The target was a DUF3795 domain-containing protein from Chloroflexota: MSVQTDGAKFVAPCGLYCGACPVFKASGDTALAQKLAQTLGIPPEQVNCLGCRAEKGHIKIMGEPVCPTYQCCIEQRGLQFCYQCEDFPCLKLAPCADKAQTLPHNTKVYNLVLLQKLGVEKWLDRAQQSWRQYFRSKKERGGDELIL

The starting design was a 94-residue minibinder: QEMKRYRLGGVTILYMPTRDSNGNVVRYEIIIKVNGNVIALIQLDDGGEIIEIFDIDEESKSSYLLEDDLIKLSELLSEDFSEDVISLILSYVN

Folding the sequences together gives this model.
């Protein structure tokens, strides 16, 4: 399936939902960009992200390193999503404890499985609900929304 | 950081705990692959109880494990999973 639809800008090749990412949200929210800039110690004009596909994997807030997962999926293997890889899931997608409470970065494999089943358009129709369902454990920490 | 993997024949079972910043498990995810294709994801809460099951249609091409291999897989999975979770996993590869 082509990822040329507008919907694909909201989900990275690695399965990250950009709609839940504070830096992506900050692209359209000056107040949020200023708040995050103070936290990150960088100028607020650098606190933005148009999605990995538009930015070719460059991580602007970290000084423009290219994401290894983007390089592997898009550039090296010529895929559109990591779920298309015969090695899926791999250690590049493993959960990261230092961000489990606040960021969607540990939902990548979950999102990729759903994307494989539903396709991008149907997945986006329920993406916010799916993200909240993922964090409905008995020991919720930080509420229903992750903020960077 | 941690992804546990069980392999037998064409079946791979992957197990991933998601932890908060204090190291406490928030969720477990189990992914079932047959012949390189993900056919199911099972979510468990922090106590190991099933929260949700995602079946991936179009993956009925599994070559199903022989009975001896099913017994072996069940024994391997018993290190980490309850009998209910093991039974569910085996239902995808039986």
């Amino acid at each position: 399936m082509s990822v040329q639809t507008d919907g694909a800008k909201f989900v990275a090749p690695c399965g990250l939902y950009c709609g839940a990412c504070p830096v992506f949200k900050a692209s359209g929210d000056t107040a949020l960009a200023q708040k995050l800039a103070q936290t990150l110690g960088i100028p607020p004009e650098q606190v933005n992200c148009l999605g990995c596909r538009a930015e070719k994997g460059h991580i602007k807030i970290m000084g423009e390193p290219v994401c290894p997962t983007y390089q592997c999926c898009i550039e090296q293997r010529g895929l559109q999503f990591c779920y298309q890889c015969e090695d899926f899931p791999c250690l590049k997608l493993a959960p990261c404890a230092d961000k489990a409470q606040t960021l969607p970065h540990n939902t990548k494999v979950y999102n990729l499985v759903l994307l494989q089943k539903l396709g991008v358009e149907k997945w986006l129709d329920r993406a916010q609900q799916s993200w909240r369902q993922y964090f409905r454990s008995k020991k919720e920490r930080g509420g229903d929304e992750l903020i960077l | 950081q941690e992804m546990k993997r069980y392999r037998l024949g064409g079946v791979t079972i992957l197990y991933m705990p998601t932890r908060d910043s204090n190291g406490n498990v928030v969720r477990y995810e189990i992914i079932i692959k047959v012949n390189g294709n993900v056919i199911a994801l099972i979510q468990l809460d922090d106590g190991g109880e099933i929260i949700e099951i995602f079946d991936i249609d179009e993956e009925s091409k599994s070559s199903y494990l022989l009975e001896d291999d099913l017994i072996k897989l069940s024994e391997l999975l018993s290190e980490d999973f309850s009998e209910d979770v093991i039974s569910l996993i085996l239902s995808y590869v039986n």

The target site combined a helical face bearing Val109, Tyr110, Val113 and Lys117, a largely looped stretch from Glu86 to Gln101, and a patch around Tyr134. Below, residues numbered 85 or higher belong to the target, and the rest to the binder. All structures and effects on binding were computed, and none was tested experimentally. Each trial altered the incumbent, the best design so far, and only improvements were carried forward.

Trial 1, V38F, weakened the modelled interaction. Val38, on the binder's fourth strand, had rested against the target's Phe88 and Val113. The variant could not be placed reliably, perhaps because an aromatic ring was too large for that space.

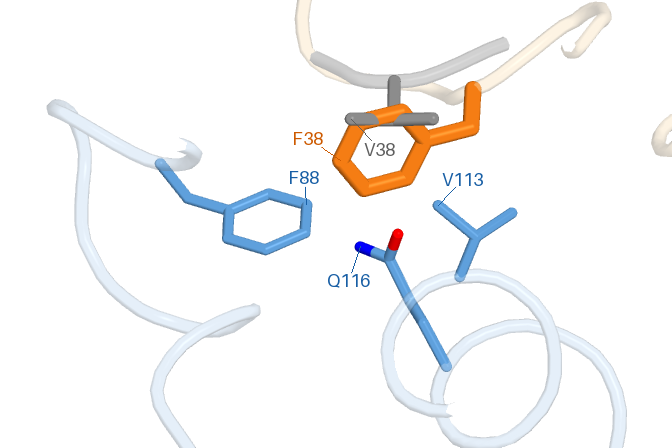
V38F is shown near Phe88, Val113 and Gln116, with the old side chain gray, the new one orange and target residues blue. Each close-up shows one of several predicted models, with close polar atoms joined by dashes; the text goes by what most predictions agree on, which may be fewer bonds.

Trial 2 paired Q1V with D46T, and the predicted interaction grew weaker. Both were loop positions: Gln1 had formed a backbone-to-backbone hydrogen bond with Pro95, while Asp46 only grazed Lys139. No dependable pose emerged, and the effects could not be separated.

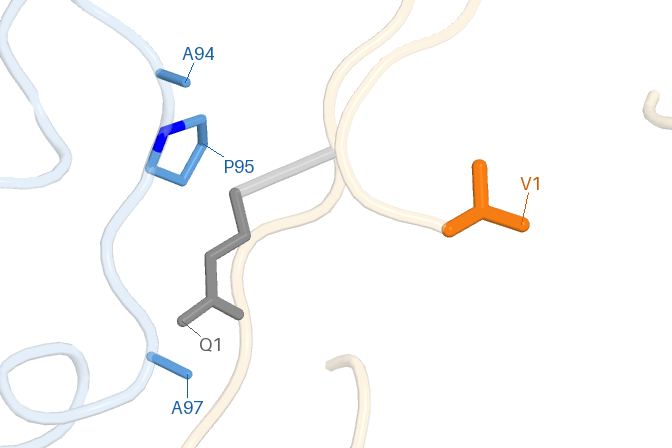
Q1V is overlaid on the earlier pose beside target Ala94, Pro95 and Ala97.

In trial 3, R19Y and V38P gave a weaker modelled interaction and an uncertain placement. Arg19, on the second strand, had brushed Ala97, Ala100 and Asn106. Proline lacks a backbone amide hydrogen and may have distorted the strand facing Phe88 and Val113, although either change could have been responsible.

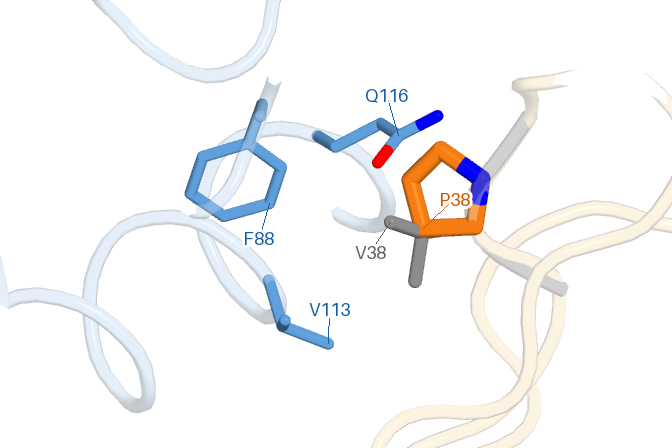
V38P is overlaid on the earlier pose beside target Phe88, Val113 and Gln116.

M3E, in trial 4, weakened the predicted interaction. The loop residue Met3 had packed against Cys90 and Ala94, where burying a charge would probably be costly. The glutamate's own contacts could not be established.

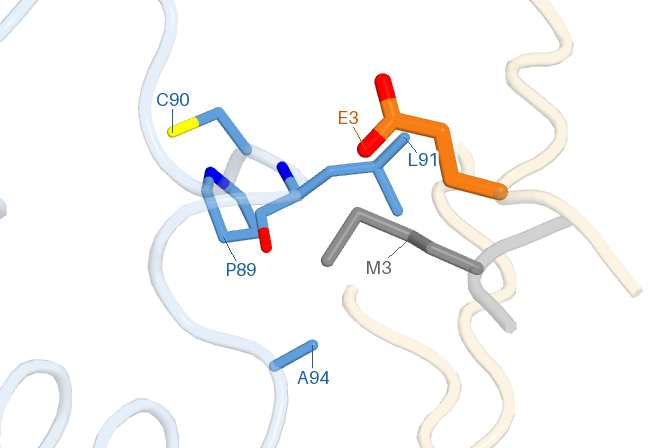
M3E appears with target Pro89, Cys90, Leu91 and Ala94.

Trial 5 combined S21D and I56V, and the modelled interaction became stronger. In one loop, position 21 traded a hydrogen bond to Gln101 for light contact with Ala97 and Asp98. In another, the smaller Val56 only skimmed Val113, Gln116 and Lys117. Elsewhere, Glu52 gained a hydrogen bond to Tyr110, Thr18 reached Ala100, and Phe54 moved from Tyr110 to Val113. The benefit may therefore have been indirect. Both changes entered the incumbent.

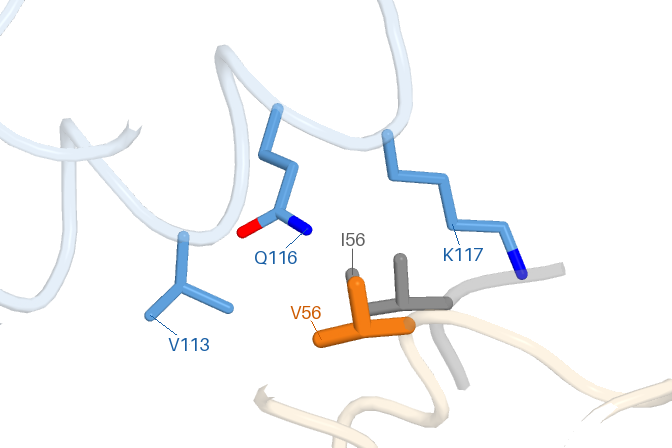
I56V appears with target Val113, Gln116 and Lys117.

With E52K, trial 6 produced a weaker predicted interaction. Reversing this charge on the fifth strand replaced the hydrogen bond to Tyr110 with one to the backbone of Tyr134. The binder shifted, and packing lost by Met3, Met16 and Thr18 apparently outweighed gains by Val38 and Phe54.

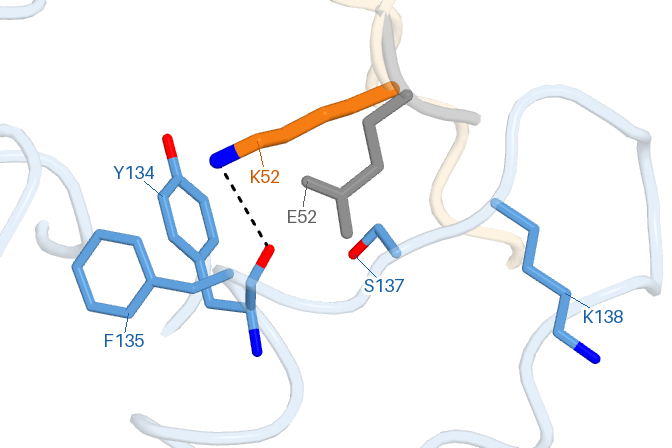
E52K is shown near target Tyr134, Phe135, Ser137 and Lys138, with the old binder overlaid on the new pose.

Trial 7, R27L with E29N, made the modelled interaction far weaker. On the third strand, Glu29 had hydrogen-bonded to and packed against Tyr134, while Arg27 lightly touched Tyr134 and Phe135. No reliable arrangement remained, suggesting that at least one of these long, charged side chains mattered.

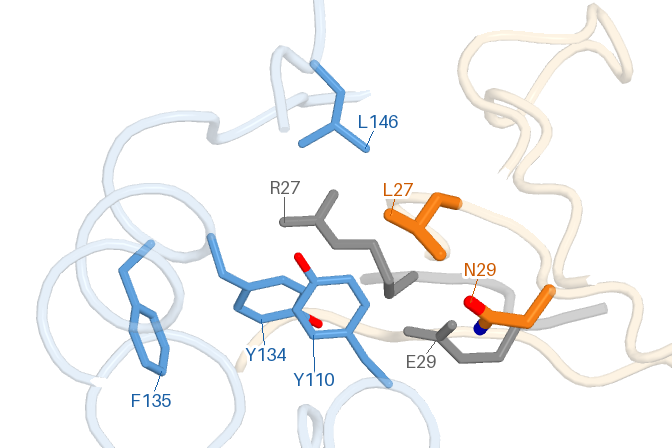
R27L and E29N appear with target Tyr110, Tyr134 and Phe135.

In trial 8, I51L left the predicted interaction about the same. This fifth-strand position exchanged a marginal contact with Lys139 for one with Arg136, and was perhaps too peripheral to distinguish the isomers. Phe54 regained Tyr110 but lost Val113 and Lys117, and Ile31 lost Pro89. The incumbent kept isoleucine.

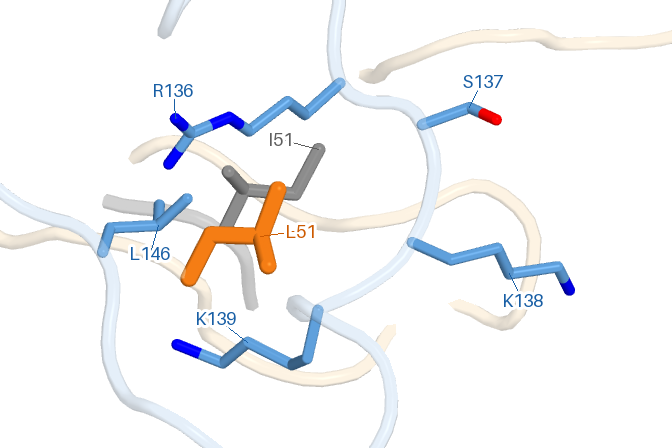
I51L appears with target Arg136, Ser137, Lys138 and Lys139.

R19I, in trial 9, greatly weakened the modelled interaction and left the pose in doubt. Arg19 had made only glancing contact with Cys96, Ala97 and Ala100, which did not explain so large a loss.

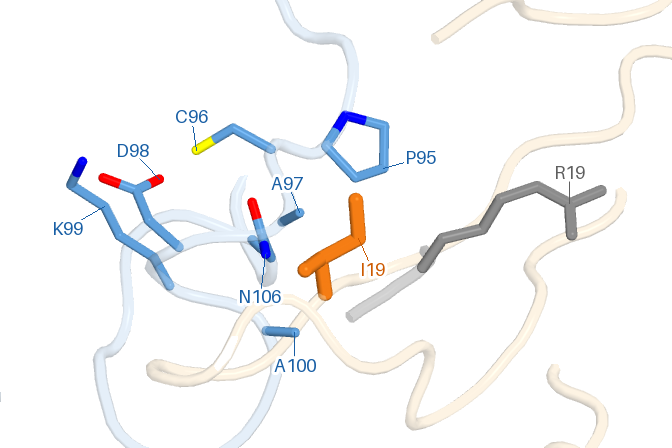
R19I is overlaid on the earlier pose beside target Cys96, Ala97 and Ala100.

Trial 10 introduced K33R and I53V, and the predicted interaction weakened. Lys33, on the third strand, had donated hydrogen bonds to the backbone of Glu86 and Phe88, whereas Ile53, on the fifth, had no consistent target contact. Arginine's broader tip may have fitted poorly, but without a trustworthy pose or separate changes the cause stayed open.

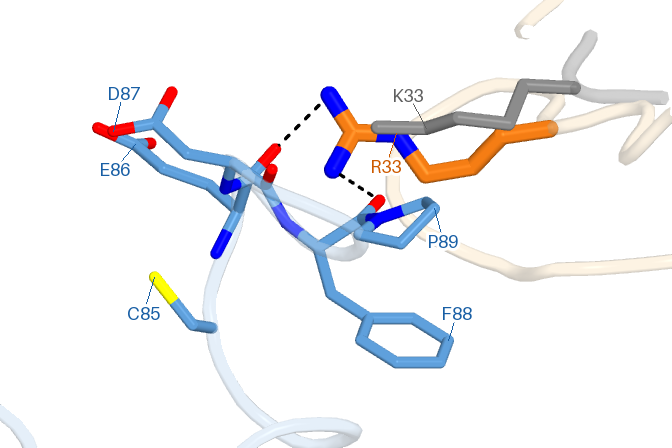
K33R appears with target Glu86, Asp87 and Phe88.

Trial 11, F54I, made the modelled interaction far stronger. On the fifth strand, Phe54 had lain against Val113, Leu114 and Lys117, while Ile54 engaged Tyr110, Val113 and Leu114 together. A compact, branched side chain probably fitted this helical surface better than a flat ring. Gln1 also gained a hydrogen bond to the Leu91 backbone and packing on Ala94, although Thr18 lost Ala100. This variant became the incumbent.

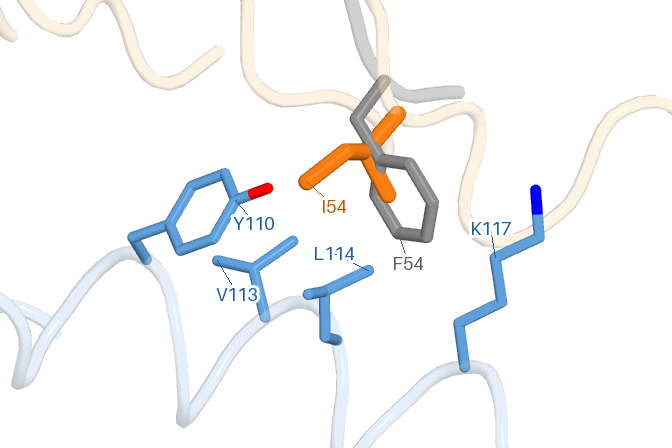
F54I appears with target Tyr110, Val113, Leu114 and Lys117.

In trial 12, the reversion D21S strengthened the predicted interaction and was retained. Asp21 had packed against Asp98, whereas serine merely brushed Ala97, plausibly relieving repulsion between two carboxylates. This suggested that I56V had been the useful part of trial 5, although the background had since changed.

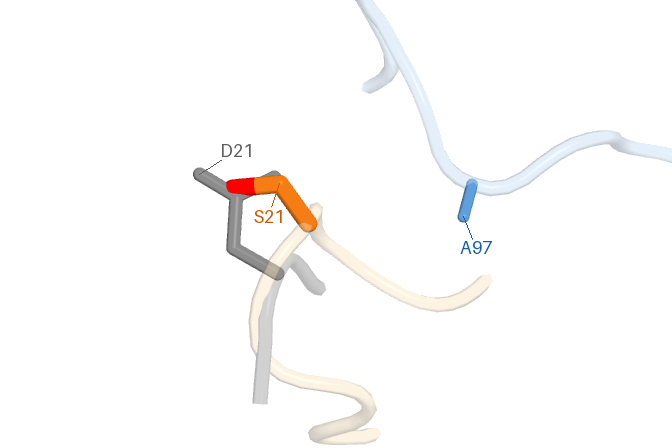
D21S is shown near target Ala97, with the old binder overlaid on the new pose.

Q1W gave a weaker modelled interaction in trial 13. Tryptophan spread over Cys90, Leu91, Leu93, Ala94 and Pro95 but gave up the hydrogen bond to Leu91. Met3 lost Pro89 and Cys90, and Met16 lost Pro95, so the bulky ring seemed to gain its contacts at its neighbors' expense.

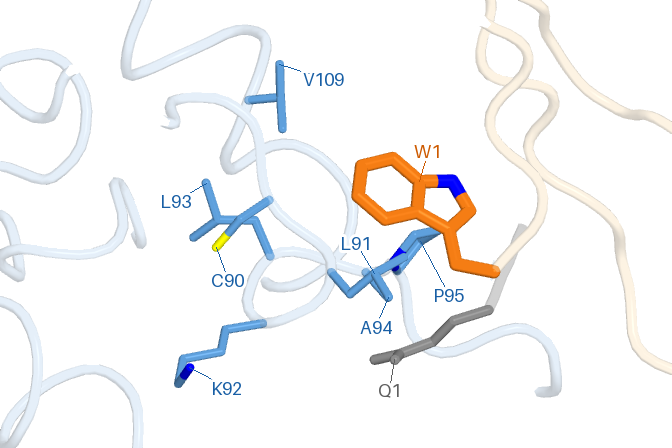
Q1W appears with target Cys90, Leu91, Leu93, Ala94 and Pro95.

Trial 14 joined Q1G to T18L and weakened the predicted interaction. Glycine had no side chain to bond with Leu91. On the second strand, Leu18 kept Pro95 but exchanged Ala100 and Asn106 for Tyr134, while Gln43 gained Tyr110. The loss of either polar side chain could have accounted for the result.

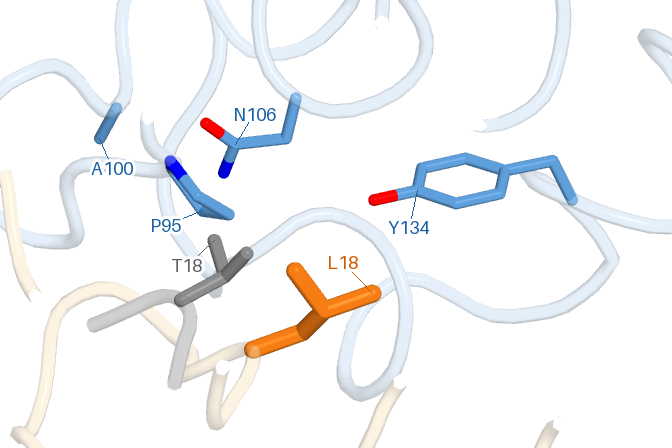
T18L appears with target Pro95, Ala100, Asn106 and Tyr134.

After E52N, in trial 15, the modelled interaction was weaker. The shorter, neutral asparagine still hydrogen-bonded to Tyr110 but no longer packed against it, and the bonds from Gln1 to Leu91 and from Arg27 to Tyr134 disappeared. Together with E52K, this suggested a need for glutamate's particular reach, its charge, or both.

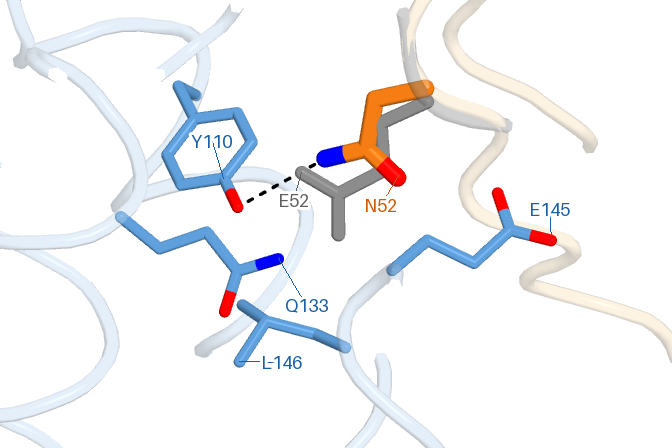
E52N appears with target Tyr110, Gln133, Glu145 and Leu146.

Trial 16, I31V with E49R, left the predicted interaction essentially unchanged. On the third strand, the shorter Val31 kept Pro89 but lost Val109, and loop position 49 made no lasting target contact with either charge. Neither change was kept.

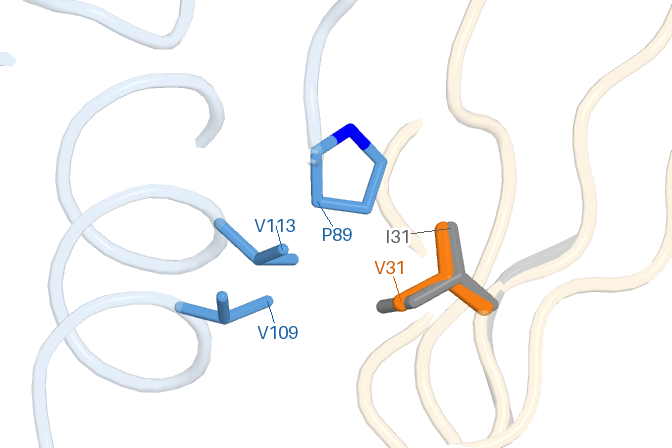
I31V appears with target Pro89, Val109 and Val113.

In trial 17, T18L and K33R together weakened the modelled interaction. Arg33 preserved lysine's hydrogen bonds and added packing on Glu86 and Asp87, while Leu18 lost Ala100. The binder moved, bringing Gln43 against Tyr110 but breaking Gln1's bond to Leu91 and Arg27's hold on Tyr134. Those losses may have been decisive, though neither change was ever tried alone.

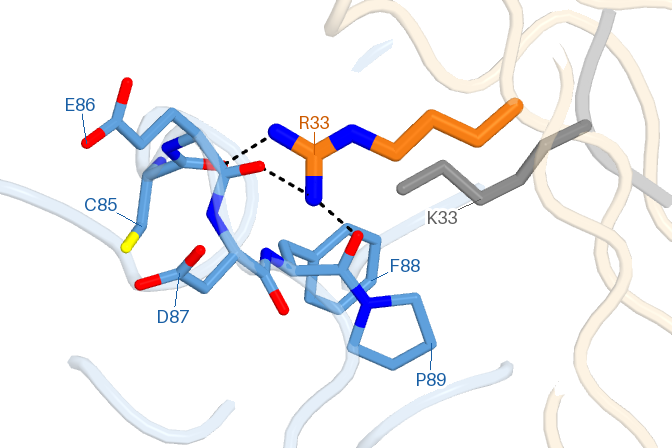
K33R is drawn beside target Glu86, Asp87, Phe88 and Pro89.

Trial 18, M3V, yielded a weaker predicted interaction. Valine packed on Leu91 instead of Pro89 and Cys90, and Gln1 lost its hydrogen bond. New contact between Met16 and Pro89 and a salt bridge from Asp45 to Lys138 apparently did not compensate for the shorter reach.

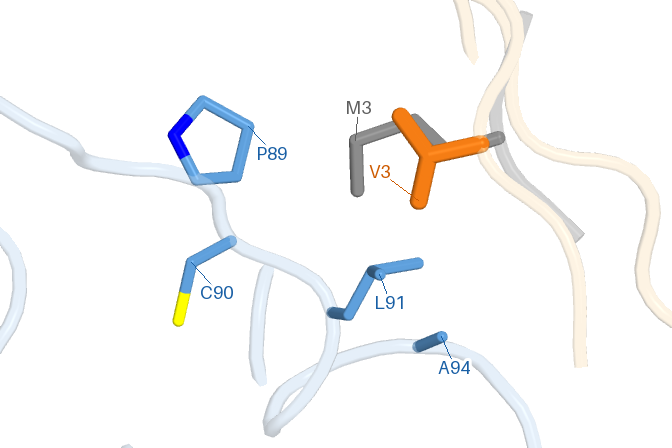
M3V appears with target Pro89, Cys90, Leu91 and Ala94.

The best design was the incumbent established in trial 12: QEMKRYRLGGVTILYMPTRDSNGNVVRYEIIIKVNGNVIALIQLDDGGEIIEIIDVDEESKSSYLLEDDLIKLSELLSEDFSEDVISLILSYVN

It differed from the start only by F54I and I56V, yet its modelled interaction was far stronger, and its interface was predicted with confidence.

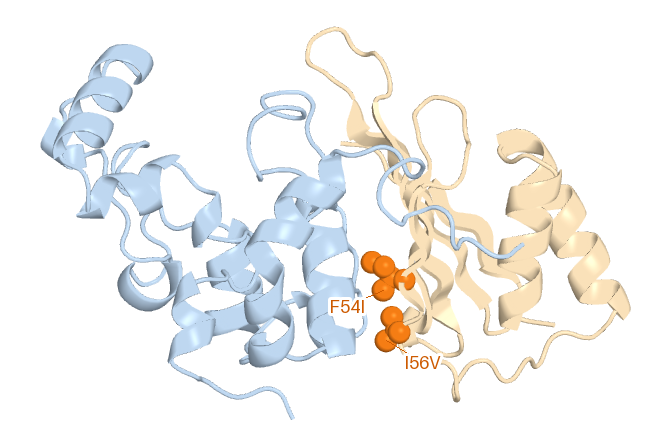
The final complex is shown with the target pale blue, the binder pale orange and the side chains changed by F54I and I56V as orange spheres.

Against this target, the predictions favored moderately sized aliphatic side chains on the helical face from Val109 to Lys117. The clearest case was the binder's Ile54, accompanied by Leu41, Val38 and Val56. The target's Pro89 and Pro95 were covered by Met3, Leu14, Met16, Thr18 and Ile31, with position 3 preferring a long, nonpolar side chain. Around this packing, the favored design placed polar anchors: Gln1 and Lys33 on the target backbone, Glu52 on Tyr110, Arg27, Glu29 and Gln43 around Tyr134, and Asp45 opposite Lys139.

The predictions disfavored aromatic bulk at binder positions 1, 38 and 54, glutamate or valine at 3, aspartate at 21 beside the target's Asp98, and lysine or asparagine at 52. They also favored keeping Arg19 despite its slight contacts. Added contacts were a poor guide to predicted strength when they displaced existing packing or hydrogen bonds.